# Minibinder mutations against a Flavobacteriales phosphohistidine phosphatase

Target phosphatase: MKRLVIIRHAKSSWEDNIDDLKRPISNQGYTDSQIMSGIFNNLDIKINAIFSSHSKRTLQTAEIFHNNLSYSSNINIVKSFDLYDFSGNIVDEFVKNINNKLDNVMIFTHNNSCNKLALGYGGISNLHVPTSGILIFEFDVSLWSDIIKGKCNYYFPKIFK

Starting 94-residue minibinder: SYEDHIDASADFLIDVAREEIREAGGDREKRRRLRQVIANARKIKREVRNYRRGEITFLEMKRRAKRYLAEIERAAQAVGSEVRLLKIEDFFDP

Co-folded model of the target and the binder:
């Protein structure tokens, strides 16, 4: 069983005409991510690895989720430029090349990639994944390179506010 | 980059519209409106290319993309397309 947790970063600010990579999360984004990290912890899924896009907003979102894990000291957030991807194609390649010793992986990435993976991995054609939204895929395979489609559960902030 | 997100968002709209065309059967009005969605999404991609080439400013690219997105929303809404579920604010929020 391979389990993939995909999280779209929290709502972010445009307040200073800042470079996209440096955009921080907003106060609403912080609040939403605190709620959603709590929801994730109640699912009792032990994560083996955390990967994040190198953008500020994904790293800030990842830190909120990481800090709320009871075992946070055992896991580091690993940055990857490949996860700064809006097409979903480079994220898909990244997932299929994850170390096969890692069974439960959490990834923080961006708009459009999340929607594309919901379609490609979950078969969900009309799902719009909001900021701080969580997708959880379960694949009945032994290798990340063998994933095709799996069961998809999703959790969005509006449901829990 | 922001313009890469706009380009990818336009591609996703094209993908959704193409799938919906395949499912529309003989509904000629729905297929026509979905082709309008695709045409306007391609215009957004053209404006991203214009910006990348230095032919227009970032602000002008964003302004033009918003106009074409409004046309996409109107066309999709006219036929109840699932494209209408994509919100304009999210289109510009990488």
């Amino acid at each position: 069983m391979k389990r993939l947790v995909i999280i779209r970063h929290a709502k972010s600010s445009w307040e200073d005409n800042i470079d996209d990579l440096k955009r921080p999360i907003s106060n609403q984004g912080y609040t939403d991510s605190q709620i959603m990290s709590g929801i994730f912890n109640n699912l009792d899924i032990k994560i083996n690895a955390i990967f994040s896009s190198h953008s500020k907003r994904t790293l800030q979102t990842a830190e909120i989720f990481h800090n709320n894990l009871s075992y946070s000291s055992n896991i580091n957030i690993v940055k990857s430029f490949d996860l700064y991807d809006f097409s979903g194609n480079i994220v898909d390649e990244f997932v299929k090349n994850i170390n096969n010793k890692l069974d439960n992986v959490m990834i923080f990435t961006h708009n459009n990639s999340c929607n594309k993976l919901a379609l490609g991995y979950g078969g969900i054609s009309n799902l719009h994944v909001p900021t701080s939204g969580i997708l959880i895929f379960e694949f009945d395979v032994s290798l990340w390179s063998d994933i095709i489609k799996g069961k998809c559960n999703y959790y969005f902030p509006k449901i829990f506010k | 980059s922001y313009e890469d997100h706009i380009d990818a968002s336009a591609d996703f709209l094209i993908d959704v519209a193409r799938e919906e065309i395949r499912e529309a059967g003989g509904d000629r009005e729905k297929r026509r409106r979905l082709r309008q969605v695709i045409a306007n999404a391609r215009k957004i991609k053209r404006e991203v290319r214009n910006y990348r080439r230095g032919e227009i400013t970032f602000l002008e690219m964003k302004r033009r993309a918003k106009r074409y997105l409004a046309e996409i929303e109107r066309a999709a809404q006219a036929v109840g397309s699932e494209v209408r579920l994509l919100k304009i604010e999210d289109f510009f929020d990488p």

The site combined aromatic target residues (W14, F86, H128), asparagines (N111, N112, N126) and arginines (R8, R23). The binder met them with helix 1, helix 4 and its C-terminal loop. All structures and binding outcomes here were computational predictions, and none was measured.

Each step mutated the reference, meaning the best design so far, and was compared with it. Residues belong to the binder unless marked as the target's.

Step 1. Y2S replaced a helix 1 tyrosine that rested against target W14. The mutation was predicted to be neutral and was not kept. Serine only grazed W14, suggesting that the ring's contact contributed little here.

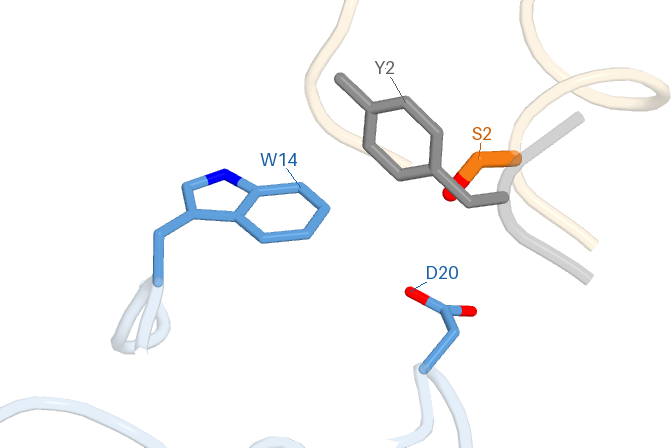
Y2S, with the old side chain in gray, the new one in orange, and target W14 and D20 in blue. Only one of the repeated predictions is pictured each time, with dashes for its possible hydrogen bonds; the text goes by what most predictions agree on, which may be fewer bonds.

Step 2. P94Y changed the terminal proline, which lay against target W14 and F86 and hydrogen-bonded through its backbone to target H9. Predicted affinity decreased. The variant could not be placed reliably, so no contacts were available to explain the loss.

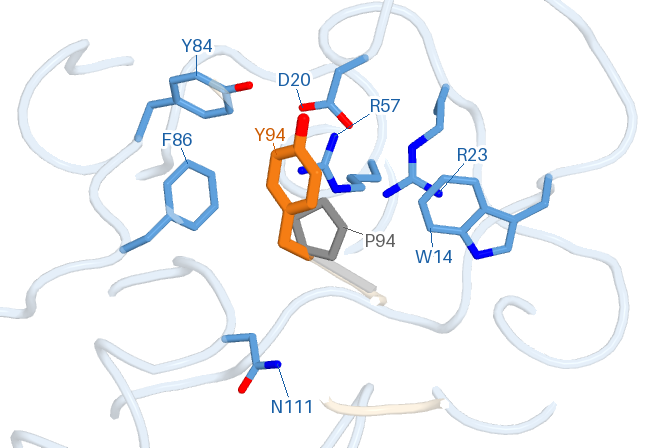
P94Y among target W14, D20, R23, R57 and F86.

Step 3. V83I/L86A altered helix 4, where V83 had no consistent partner and L86 just reached target H128. The pair was predicted to boost binding and became the reference. Neither position gained contacts, but binder F12 now lay against target N126, L127 and H128, while some other helix 1 contacts were lost. A smaller residue at 86 may have let the binder settle differently.

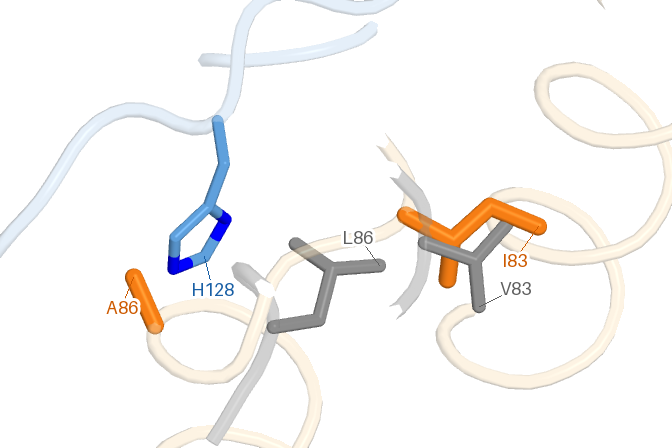
V83I/L86A with target H128, the old binder superimposed on the new pose.

Step 4. S9T/P94I changed the helix 1 serine that hydrogen-bonded to target N112 and the proline that met target H9 and F86. This variant was expected to be a much weaker binder. Its pose was uncertain, and the effects of the two β-branched replacements could not be separated.

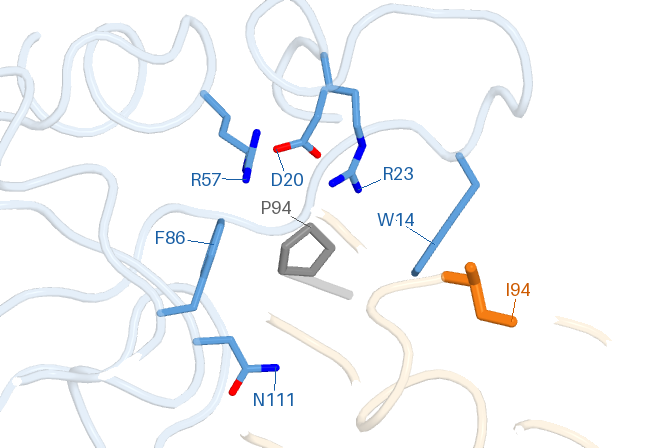
P94I overlaid on the earlier design's pose, near target W14, D20 and F86.

Step 5. R84L swapped a helix 4 arginine, which had no lasting contact with the target, for leucine. Predicted affinity increased, and the mutation was carried forward. Leucine had no lasting contact either, leaving the gain unexplained by the interface.

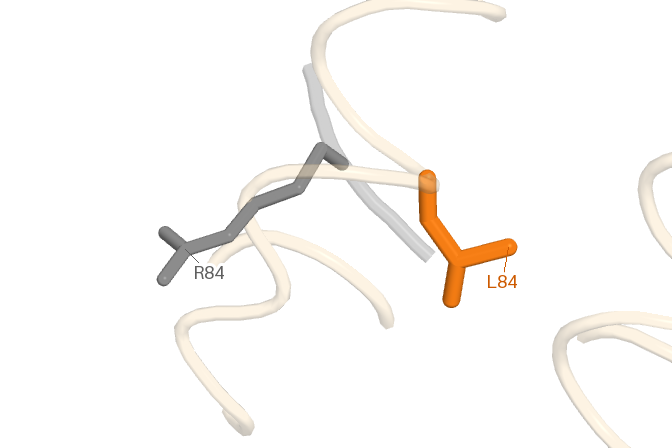
R84L, with no target residue near enough to be drawn.

Step 6. D15P/E19F replaced two acidic helix 1 residues that only brushed target N126. Binding was predicted to stay about the same, and the reference was retained. F19 remained marginal, P15 found no steady partner, and binder F12 and V16 lost their packing against N126. This edge seemed tolerant, even though proline usually strains a helix.

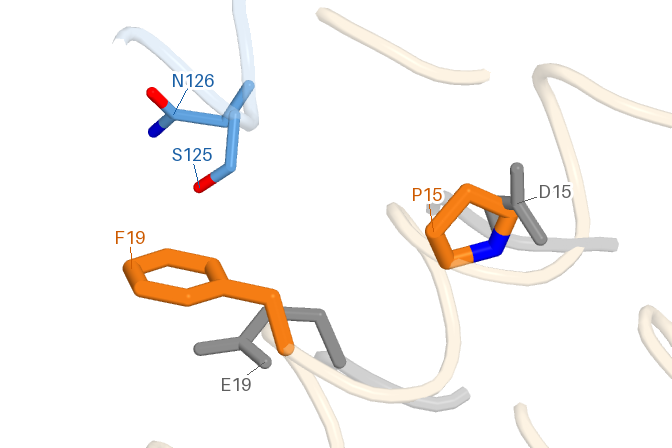
D15P/E19F beside target S125 and N126.

Step 7. D93Y/P94W made the last two residues aromatic. D93 had a salt bridge to target R23 and also met target R8, W14 and N111, while P94 contacted target H9, W14, R57 and F86. The variant was predicted to bind far worse. W94 added contacts with target D20 and R23, but Y93 lost the salt bridge and the backbone bond to R8. Removing a negative charge beside arginines, adding bulk, or both may have been responsible.

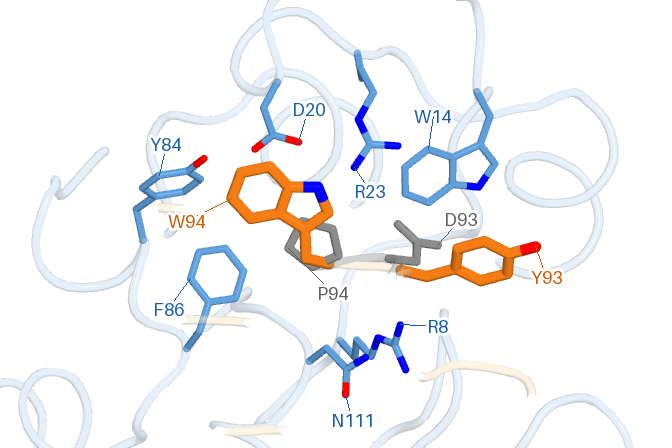
D93Y/P94W among target R8, W14, D20, R23 and F86.

Step 8. H5I replaced a helix 1 histidine that leaned on target F86 and N111 and hydrogen-bonded to target N112. Predicted affinity decreased sharply. Isoleucine kept only the F86 contact, and binder S9 also lost its bond to N112. The position probably needed a polar group as well as packing.

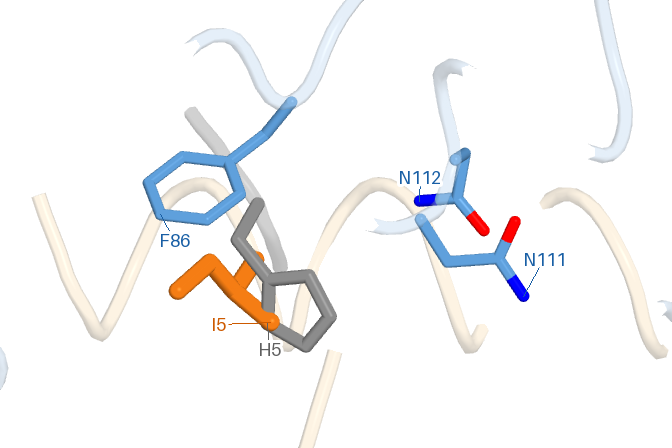
H5I with target F86, N111 and N112.

Step 9. H5N/I83V changed the same histidine and restored valine at 83, where isoleucine had come to rest against target N126. The pair was predicted to be beneficial and became the reference. N5 preserved the packing against target F86 and the bonds to target N112, as its amide was suited to do, and V83 still met N126. Binder A8 regained F86, and binder D93 regained a salt bridge to target R8. These contacts may have helped, though neither mutation was tested alone.

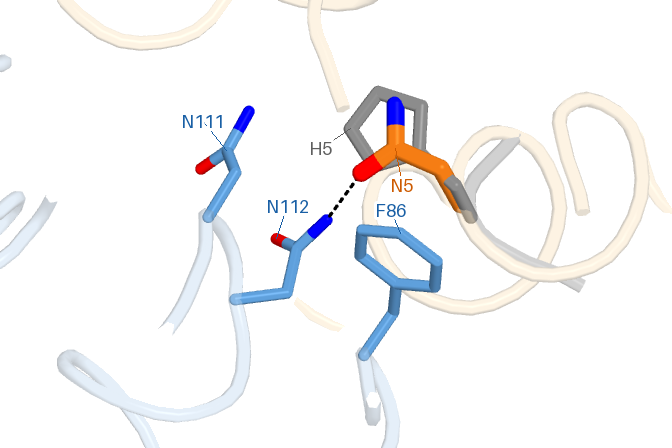
H5N beside target F86, N111 and N112.

Step 10. Y2L/K87E replaced the tyrosine lying against target W14 and D20, and a helix 4 lysine that hydrogen-bonded to target N111 and N112 while touching target H128. Together they were predicted to diminish binding. L2 traded W14 for target F86, and E87 bonded to H128 instead of the asparagines. Losing the lysine's bonds was one plausible cause.

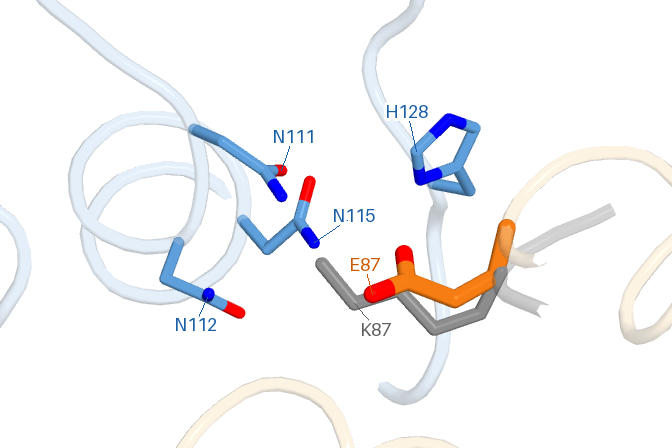
K87E near target N111, N112, N115 and H128.

Step 11. N5L/K87A removed two polar side chains that both hydrogen-bonded to target N112. A weaker binder was expected. L5 still touched target F86 and A87 still touched target H128, but their hydrogen bonds were gone. Nonpolar contact apparently could not substitute for them.

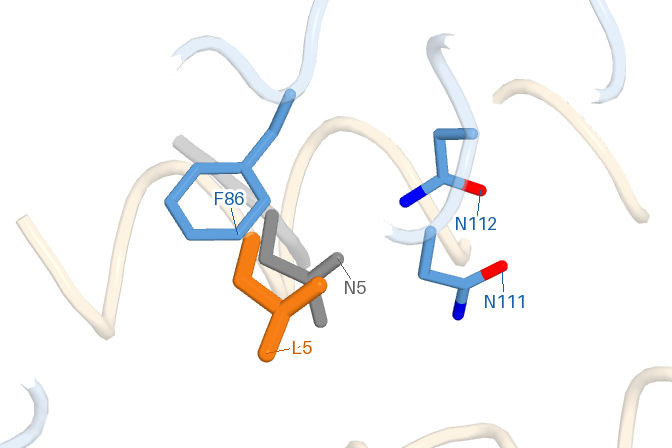
N5L with target F86, N111 and N112.

Step 12. S9H/V83N changed the serine bonded to target N112 and the valine against target N126. The combination was predicted to be strongly deleterious. Binder H9 only skimmed target N111 and N112, and N83 made no steady contact. Histidine may have been too large for serine's role, or asparagine a poor substitute for valine's packing.

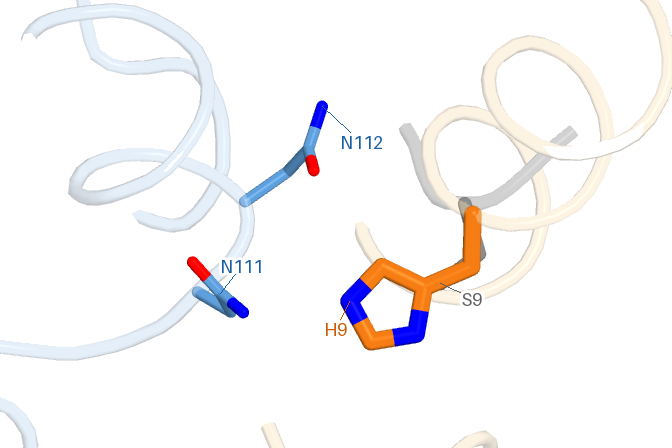
S9H beside target N111 and N112.

Step 13. F91Q/P94N altered the terminal loop, where F91 hardly reached target N111 and P94 nestled against target W14, D20 and F86. Predicted affinity decreased. Q91 gained a backbone bond to N111, and N94 hydrogen-bonded to target D20 and R23 but left W14. The added bonds may not have repaid the loss of proline's shape and rigidity.

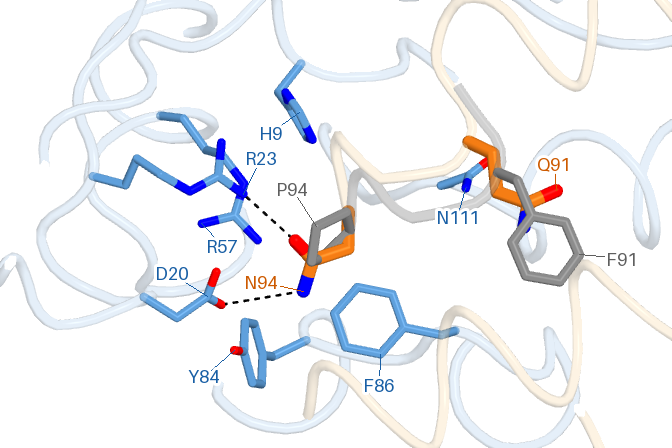
F91Q/P94N among target D20, R23, R57, F86 and N111.

Step 14. A86L put leucine back where alanine sat against target H128. The reversion was predicted to bind worse. Leucine made only glancing contact with H128, while binder A8 and V83 lost their packing against target F86 and N126, respectively. This single mutation supported the idea that a small residue at 86 allowed a closer fit.

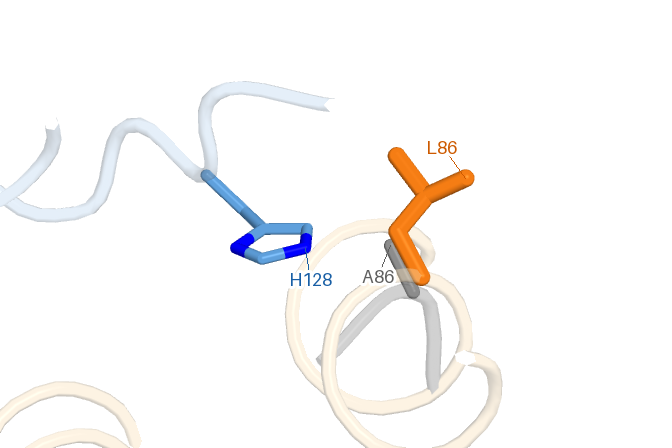
A86L next to target H128.

Step 15. V83A/K87R shortened the valine touching target N126 and exchanged the lysine bonded to target N111 and N112. The pair was predicted to diminish binding greatly. A83 lost its contact, R87 bonded to the N126 backbone instead, and binder F12 came away from target L127 and H128. Positive charge alone did not preserve lysine's contacts, although either mutation could have caused the decline.

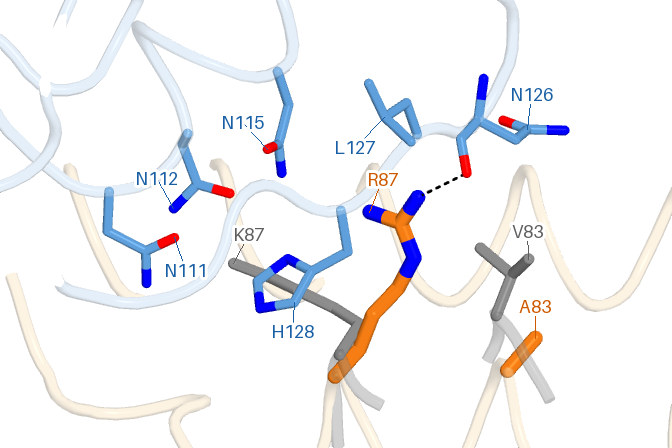
V83A/K87R with target N111, N112, N126, L127 and H128.

Step 16. A86I placed a β-branched residue where alanine met target H128. Predicted affinity fell steeply. Isoleucine still touched H128, but binder A8 lost target F86, and binder E19 and V83 lost target N126. As with leucine, extra bulk probably disturbed packing elsewhere.

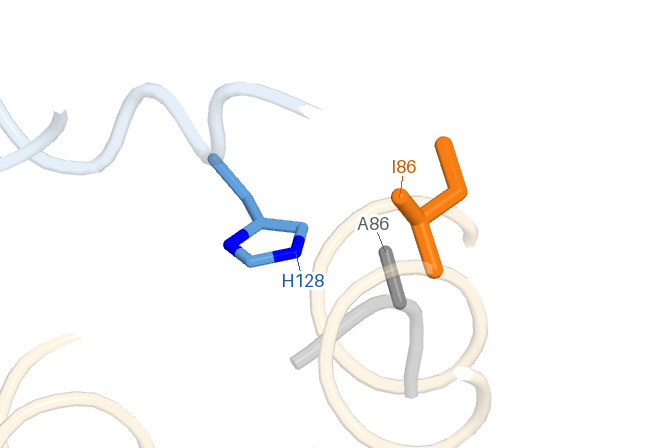
A86I next to target H128.

Step 17. N5L/A8R changed two helix 1 residues that each contacted target F86 and N112. The variant was expected to be a far weaker binder. L5 lost the bonds to N112, and the new arginine lay against target S87 and N112 rather than F86. The result fit a need for polarity at 5, and bulk at 8 may have added to the cost.

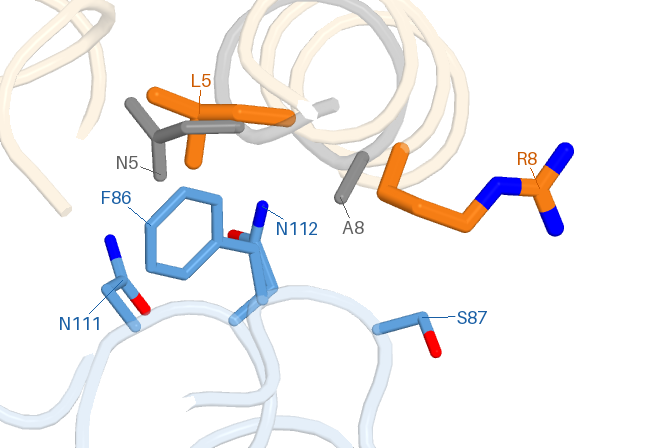
N5L/A8R near target F86, S87, N111 and N112.

Step 18. P94T replaced the proline held against target W14, D20 and F86. The mutation was predicted to be deleterious. Threonine hydrogen-bonded to target D20, R23 and R57 but no longer touched W14. Proline's compact, rigid ring seemed to be worth more than extra polar contacts.

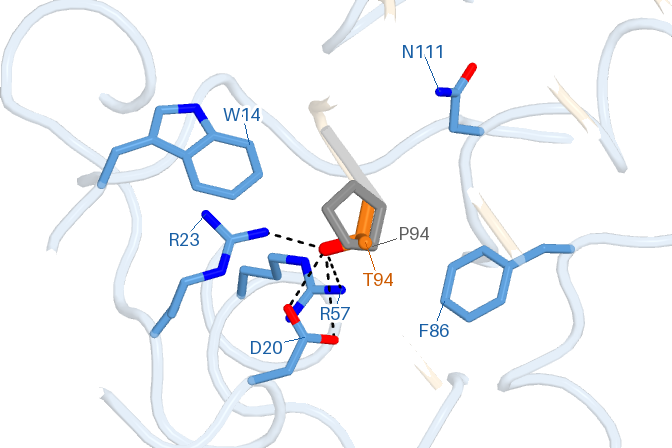
P94T among target W14, D20, R23, R57 and F86.

The best design was the reference from step 9, which was predicted to bind far better than the start. It carried H5N/R84L/L86A, position 83 having returned to valine, and its interface was modelled with confidence.

Final sequence: SYEDNIDASADFLIDVAREEIREAGGDREKRRRLRQVIANARKIKREVRNYRRGEITFLEMKRRAKRYLAEIERAAQAVGSEVLLAKIEDFFDP

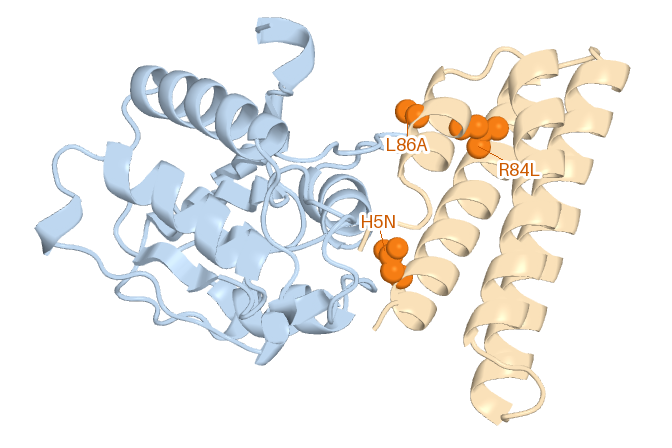
The final complex, with the target in pale blue, the binder in pale orange and side chains that differ from the start as orange spheres.

The predictions favored hydrogen-bonding partners for target N111 and N112: asparagine at 5 (histidine also made the bonds), serine at 9 and lysine at 87. The evidence was clearest at 5, since 9 and 87 were only mutated alongside other positions. They also favored alanine at 86 against target H128, proline at 94 against target W14 and F86, and, for unclear reasons, leucine over arginine at 84. In the best model, acidic D90 and D93 paired with target arginines, while A8, F12 and V83 supplied nonpolar packing, though their individual contributions were not isolated.

Positions 2, 15 and 19 appeared more tolerant. The changes to avoid, by these predictions, were aliphatic residues at 5, larger side chains at 86 and replacement of the terminal proline, even by residues that made more hydrogen bonds.